Engineer: The target is a helix-turn-helix protein from Bacillota: MNKNYIQIIRELREDNDYTQQQIAEKLGTSQTMYARYERGASELPIRHLIALSKLYGVSTDYILGLSKSK

The starting antibody Fv, with heavy (H:) and light (L:) chains each numbered sequentially, is: VH: QVQLQQSGAEVKKPGESLKISCKGSGYTFTKYAIGWVRQMPGKGLEWMGIIFPDDSDTRYSPSFQGQVTISADKSISTAYMQWSSLKASDTAMYYCARAKYRRIEGGFLFFSNKNLIWGQGTMVTVSS VL: DIQMTQSPSTLSASVGDRVTITCRASQSVGANVAWYQQKPGKAPKLLIYQADFLQSGVPSRFSGSESGTEFTLTISSLQPDDFATYYCQQFYDLPLTFGQGTKLEIK

Co-folded model of the target and the binder:
Amino acid sequence: MNKNYIQIIRELREDNDYTQQQIAEKLGTSQTMYARYERGASELPIRHLIALSKLYGVSTDYILGLSKSK
Amino acid sequence: QVQLQQSGAEVKKPGESLKISCKGSGYTFTKYAIGWVRQMPGKGLEWMGIIFPDDSDTRYSPSFQGQVTISADKSISTAYMQWSSLKASDTAMYYCARAKYRRIEGGFLFFSNKNLIWGQGTMVTVSS
Amino acid sequence: DIQMTQSPSTLSASVGDRVTITCRASQSVGANVAWYQQKPGKAPKLLIYQADFLQSGVPSRFSGSESGTEFTLTISSLQPDDFATYYCQQFYDLPLTFGQGTKLEIK
């Protein structure tokens, strides 16, 4: 199966040793809401996609699974 | 209990060879990269290169390419740096450091900078 | 290669002072910057990871921040134990370059 953004944002968080709470704080949201993004219970808003791109230093296309280059 | 134990201080003459070691313990050696850092007396930290012990992939800073050889023996959880012919300018403290990483497609890497582990350093003195 | 330009090279300060050390990356590195303290004859000690997270066991007077490609280490109230040399390092791409270092001296 091809990766989707849910798998990619989880991998990025784990690669950088962040907890979900730490990412939620960076995004200005709750840990509960961020956990919903990672399990697909809530769709990731575009503003948070942009924030994660800046935080991890990767393109939005990488996060979205549209590019294999970071 | 995670630690990197480096080999003892070395006093050498120009032209001699040297191999120093960095032994990892308390973790799965092949899951982490080992980087090497030089610090000349009174100077800053310089990143020299890195080895990925699982497949022996080795990458060097351009400044050190061809100047040293980095290697590892994963059967004994040990990384090495070696010189075939030492120069006085090789006098420095040498550190190894462990970093978590993940490979992604396109030859790119992610590195973690949390919970970095450094060896204690190996002083190498090269003088006539 | 990504250059990390660290300033100042030397900083003189008194116990109790607030001090700030800066690193600028030559390109975007995201938050992939660590800060270290080094004392003579010792390996560097990790203070801050991912630009602004405090490493376990590091006193809370140390903090990090970022704005774009500029990264800042702050010591809010300098203690005698803080006189040391400080380095930044980027972890975005190989080579994993360091800043030139800042020697923090007692005034």

Analyst: All structures and binding effects here are computed predictions that would need confirming by experiment.

Engineer: Would leaving L:G30K with L:F53M off the panel mean missing a better binder?

Analyst: No, predicted binding declines sharply. In the parent, L:G30 in CDR-L1 grazes target residues K54 to G57, and L:F53 in CDR-L2 rests against the target's Y18, Q22 and K26. This design has no reliable pose, so crowding by lysine and loss of the ring are both only possible explanations.

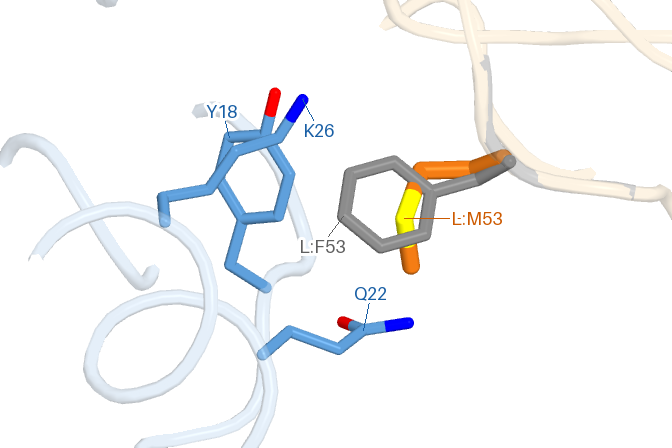
L:F53M overlaid on the parent's pose near target Y18, Q22 and K26, with the old side chain gray, the new one orange and target residues blue. In every panel, a dashed line is a polar contact in that particular model; the text follows the consensus of the predictions, so the two can differ.

Engineer: Could you check whether H:F108Y with H:S112T gives the target a stronger partner?

Analyst: It gives a weaker one, by prediction. In the parent's CDR-H3, H:F108 lies against target S69 and K70, and H:S112 hydrogen-bonds to target D17. Both changes add a little bulk, but the new pose is uncertain and their effects can't be separated.

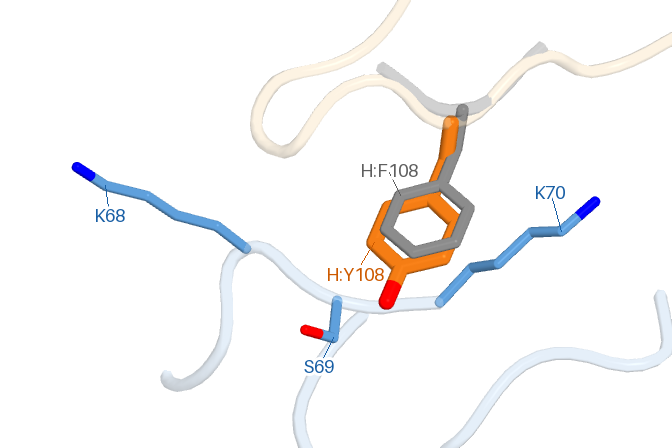
H:F108Y beside target K68, S69 and K70.

Engineer: Classify H:F108W with H:L109I: enhancing, neutral or detrimental?

Analyst: Neutral for predicted affinity, so the parent stays. Tryptophan keeps the packing on target K70, trades S69 for Y62 and hydrogen-bonds to the backbone of K68. However, H:I109 lacks leucine's backbone hydrogen bond to target K70, and H:F110 comes away from target V58, Y62 and K70. The gains and losses may cancel.

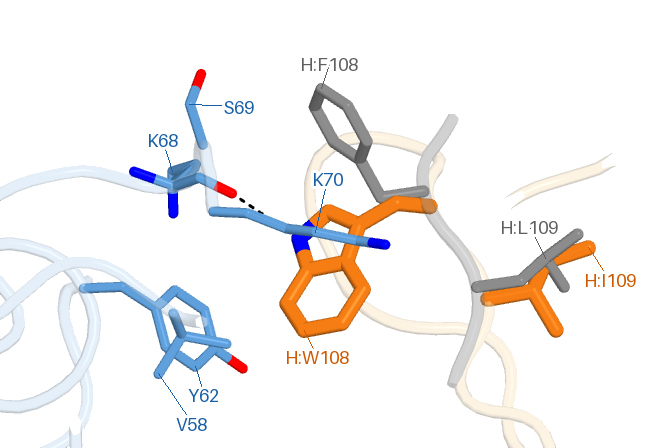
H:F108W and H:L109I with target V58, Y62 and K68 to K70.

Engineer: If the parent acquires H:A99G, which way would binding move?

Analyst: Upward, the predictions say, and this becomes the parent. Neither residue at this CDR-H3 position holds a target contact, but the pose shifts. H:K100 moves its salt bridge from target D17 to D15, and H:E105 gains a backbone-to-backbone hydrogen bond with target K68. H:R102 and H:F108 lose packing on target D15 and S69, respectively. Glycine may let the loop settle differently.

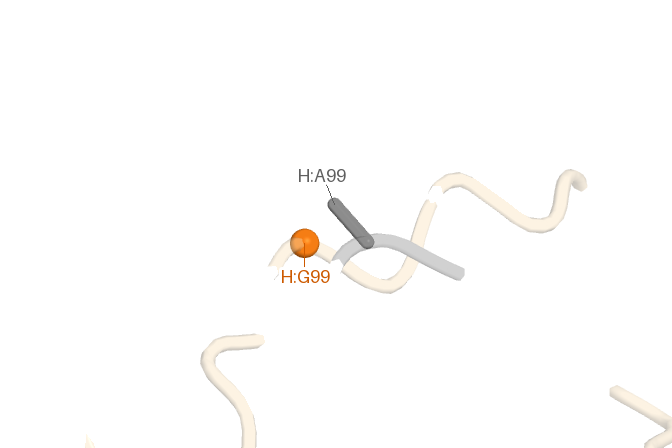
H:A99G, with no target residue near enough to draw.

Engineer: Would I miss a better binder by skipping H:I104L?

Analyst: No, modelled binding falls steeply. H:I104 in CDR-H3 sits against target Y62 and K70, and the leucine design can't be placed with confidence. The two side chains are the same size, so isoleucine's branching next to the backbone may matter for packing or loop shape.

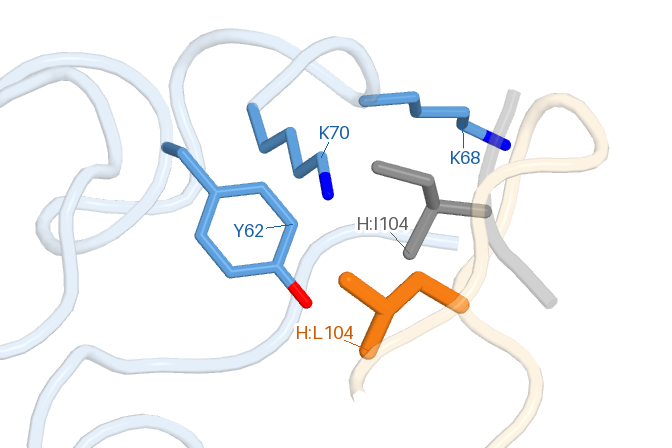
H:I104L near target Y62, K68 and K70.

Engineer: Does H:F108Y with L:N32L make a stronger partner than the parent?

Analyst: Yes, it is predicted to be stronger, and both changes carry forward. L:N32 in CDR-L1 hydrogen-bonds to the backbone of target Y56, whereas leucine packs against Y56 and G57. H:Y108 loses the parent's backbone hydrogen bond to target K70 and only brushes it. Nonpolar packing may suit the Y56 patch, but neither change is tested alone.

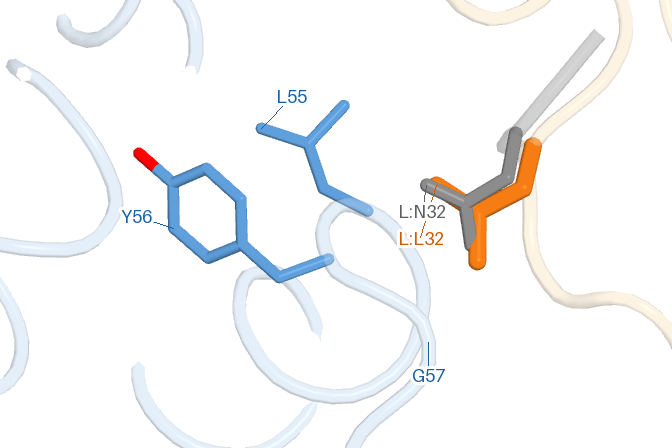
L:N32L beside target L55, Y56 and G57.

Engineer: Is L:F53S enhancing, neutral or detrimental?

Analyst: Strongly detrimental to computed affinity, with no dependable pose. Phenylalanine covers target Y18, Q22 and K26. A small, polar serine probably can't replace a ring lying against a tyrosine and the carbon stretches of long side chains.

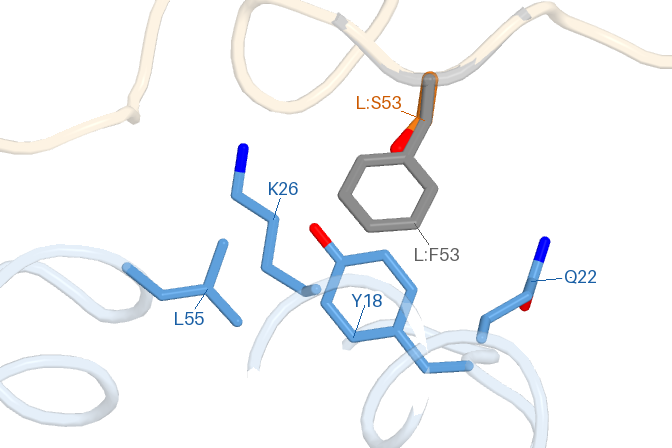
L:F53S overlaid on the parent's pose, with target Y18, Q22, K26 and L55.

Engineer: Suppose the parent gains H:I104V and H:N115E. Where does binding go?

Analyst: Far downward in the prediction, and the pose is unresolved. Valine has less reach than the isoleucine touching target Y62 and K70. H:N115, also in CDR-H3, hydrogen-bonds to target D17, which glutamate could repel. Either change could be responsible.

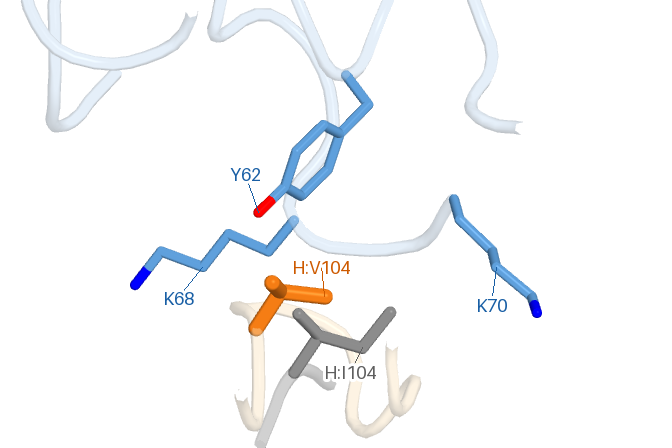
H:I104V overlaid on the parent's pose, with target Y62, K68 and K70.

Engineer: Would dropping H:I104L with H:L109F cost me a better binder?

Analyst: No, expected binding is much weaker, and no convincing pose emerges. In this parent, both residues press on target Y62 and K70, and H:L109 also reaches target V58. H:I104L is damaging alone in an earlier design, so this says little about the bulkier phenylalanine.

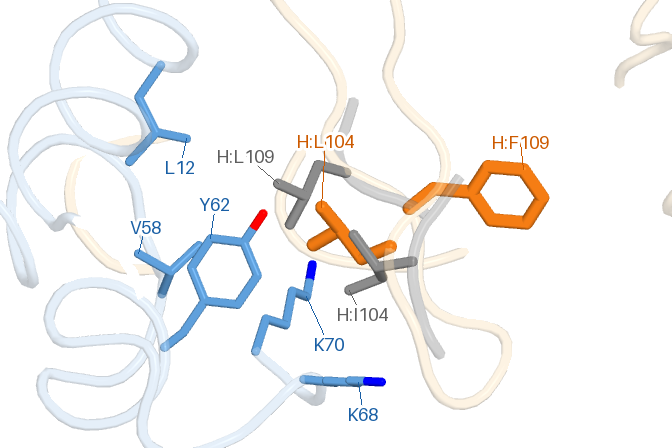
H:I104L and H:L109F among target L12, V58, Y62, K68 and K70.

Engineer: Could H:I104W with L:F53H give the target a stronger partner?

Analyst: No, a far weaker one is predicted, without a trustworthy pose. Tryptophan may be too large for isoleucine's place against target Y62 and K70. Histidine offers target Y18, Q22 and K26 a smaller, more polar ring than phenylalanine does.

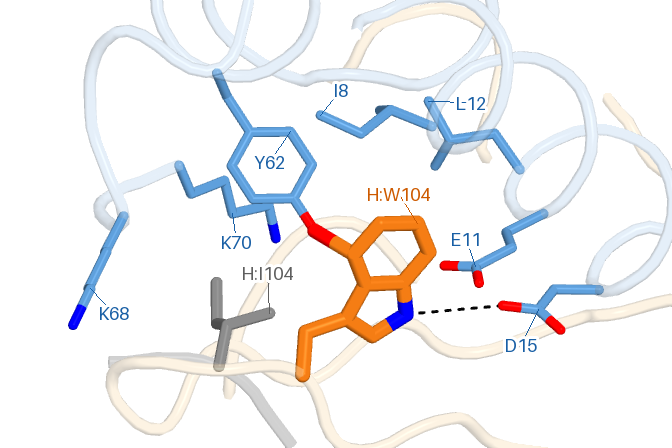
H:I104W with nearby target residues including L12, Y62 and K70.

Engineer: How would you classify L:G30S with L:L32V?

Analyst: Detrimental to predicted binding. Where glycine only skims target K54 and G57, serine hydrogen-bonds to the K54 backbone, but L:A31 loses its own backbone bond to that residue. Valine hardly reaches target Y56 and G57, where leucine packs. The design seems to trade one hydrogen bond for another while giving up packing.

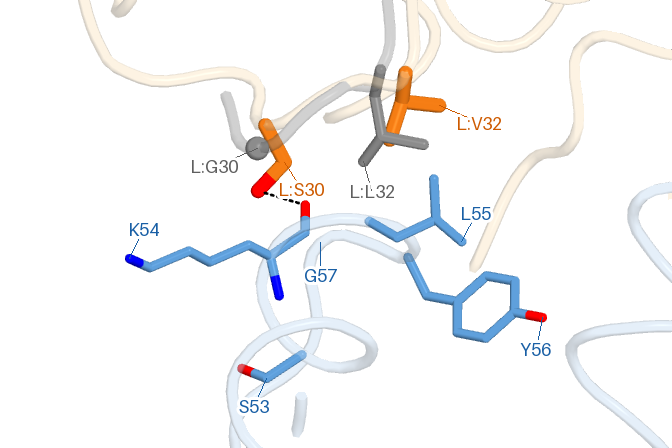
L:L32V and L:G30S along target S53 to G57.

Engineer: Which direction would binding take with L:F53P?

Analyst: Steeply downward, as modelled, with no reliable pose. Proline removes the aromatic ring from target Y18, Q22 and K26, and may also distort CDR-L2. Together with the serine result, this suggests the ring matters.

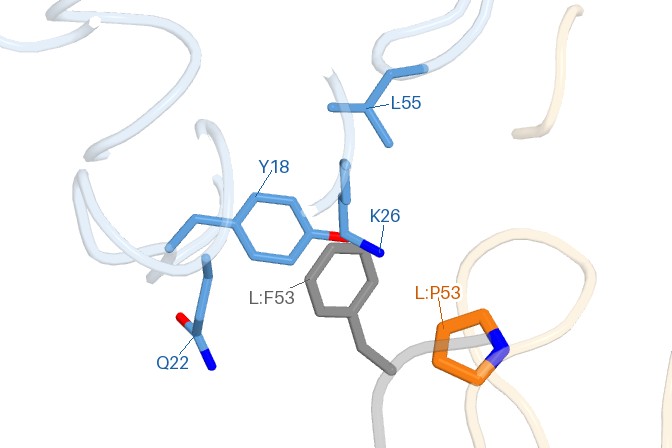
L:F53P near target Y18, Q22, K26 and L55.

Engineer: If I omit H:G99V, am I passing up a better binder?

Analyst: No, computed binding drops a long way. H:G99 has no steady target contact and the valine design has no clear pose, so contacts don't explain it. Glycine outperforms both alanine and valine, which suggests the loop needs room or flexibility here.

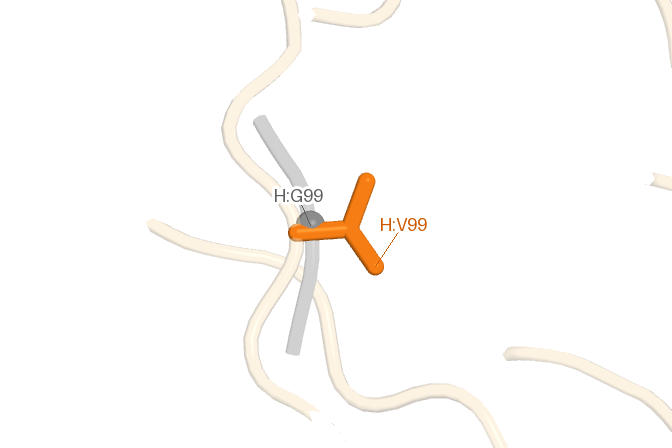
H:G99V, with no target residue close enough to show.

Engineer: Does L:Y49M with L:F91L offer the target a stronger partner?

Analyst: Yes, stronger by prediction, and it becomes the parent. Framework residue L:Y49 leans on target Y18, while methionine makes no lasting target contact. Nor does either residue at L:91 in CDR-L3. Elsewhere, H:Y108 gains a backbone hydrogen bond to target K70, and H:R102 is no longer near the like charge of target K3. The benefit may be indirect, and can't be assigned to either change.

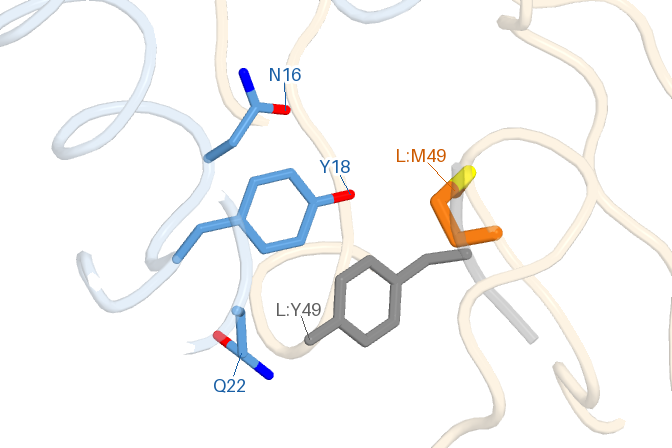
L:Y49M beside target N16, Y18 and Q22.

Engineer: Classify H:F111Y with L:D93I: enhancing, neutral or detrimental?

Analyst: Detrimental to modelled affinity. In CDR-H3, tyrosine keeps phenylalanine's packing on target D15 and N16 and adds a hydrogen bond to D15, while H:N113 gains one to target D17. In CDR-L3, isoleucine loses aspartate's faint contact with target K70. These contacts don't readily explain the decline, though burying a hydroxyl or removing a negative charge near lysine could be costly.

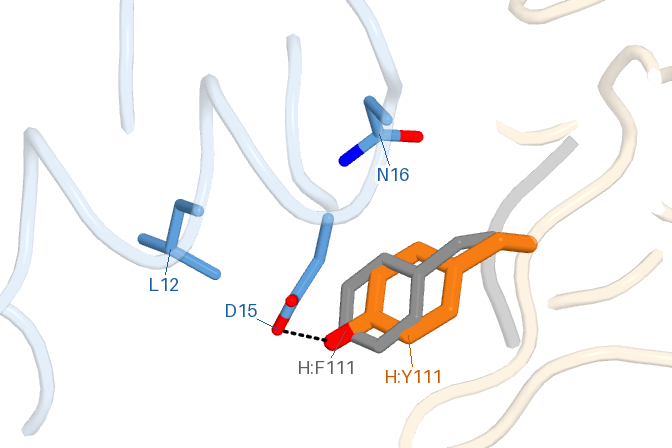
H:F111Y with target L12, D15 and N16.

Engineer: Which design is best overall?

Analyst: The one carrying H:A99G, H:F108Y, L:N32L, L:Y49M and L:F91L. It has a confidently modelled interface and is predicted to bind far better than the start: VH: QVQLQQSGAEVKKPGESLKISCKGSGYTFTKYAIGWVRQMPGKGLEWMGIIFPDDSDTRYSPSFQGQVTISADKSISTAYMQWSSLKASDTAMYYCARGKYRRIEGGYLFFSNKNLIWGQGTMVTVSS VL: DIQMTQSPSTLSASVGDRVTITCRASQSVGALVAWYQQKPGKAPKLLIMQADFLQSGVPSRFSGSESGTEFTLTISSLQPDDFATYYCQQLYDLPLTFGQGTKLEIK

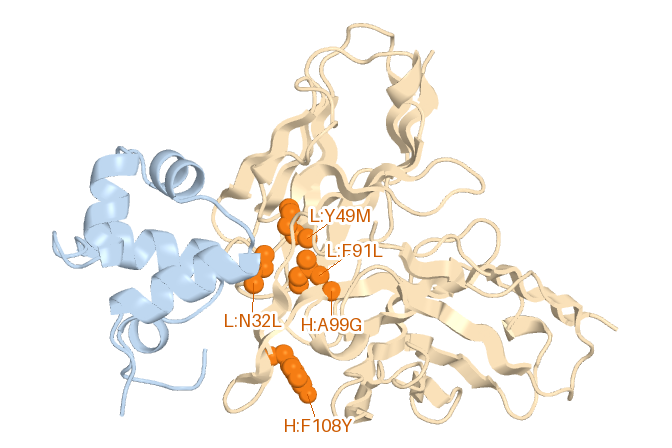
The final complex, with the target pale blue, the binder pale orange and side chains that differ from the start as orange spheres.

Engineer: What does this target want from a binder?

Analyst: The predictions favor closely fitted nonpolar side chains: isoleucine at H:104 and leucine at H:109 against target Y62 and K70, phenylalanine at L:53 against target Y18, K26 and L55, and leucine at L:32 against target Y56 and G57. Aromatic H:F111 covers target D15 and N16, and L:Y92 covers target G57 and K70.

Around these, they favor complementary polar groups. Positive H:K100 and H:R102 meet target D15, neutral H:N115 bonds to target D17, and negative L:D52 and L:E66 meet target K26 and K54, respectively. L:A31 and H:E105 add backbone hydrogen bonds to target K54 and K68.

They also favor glycine at H:99, although it makes no steady contact. They argue against adding bulk there, reshaping H:I104, replacing the L:F53 ring, or assuming that an extra hydrogen bond improves a design.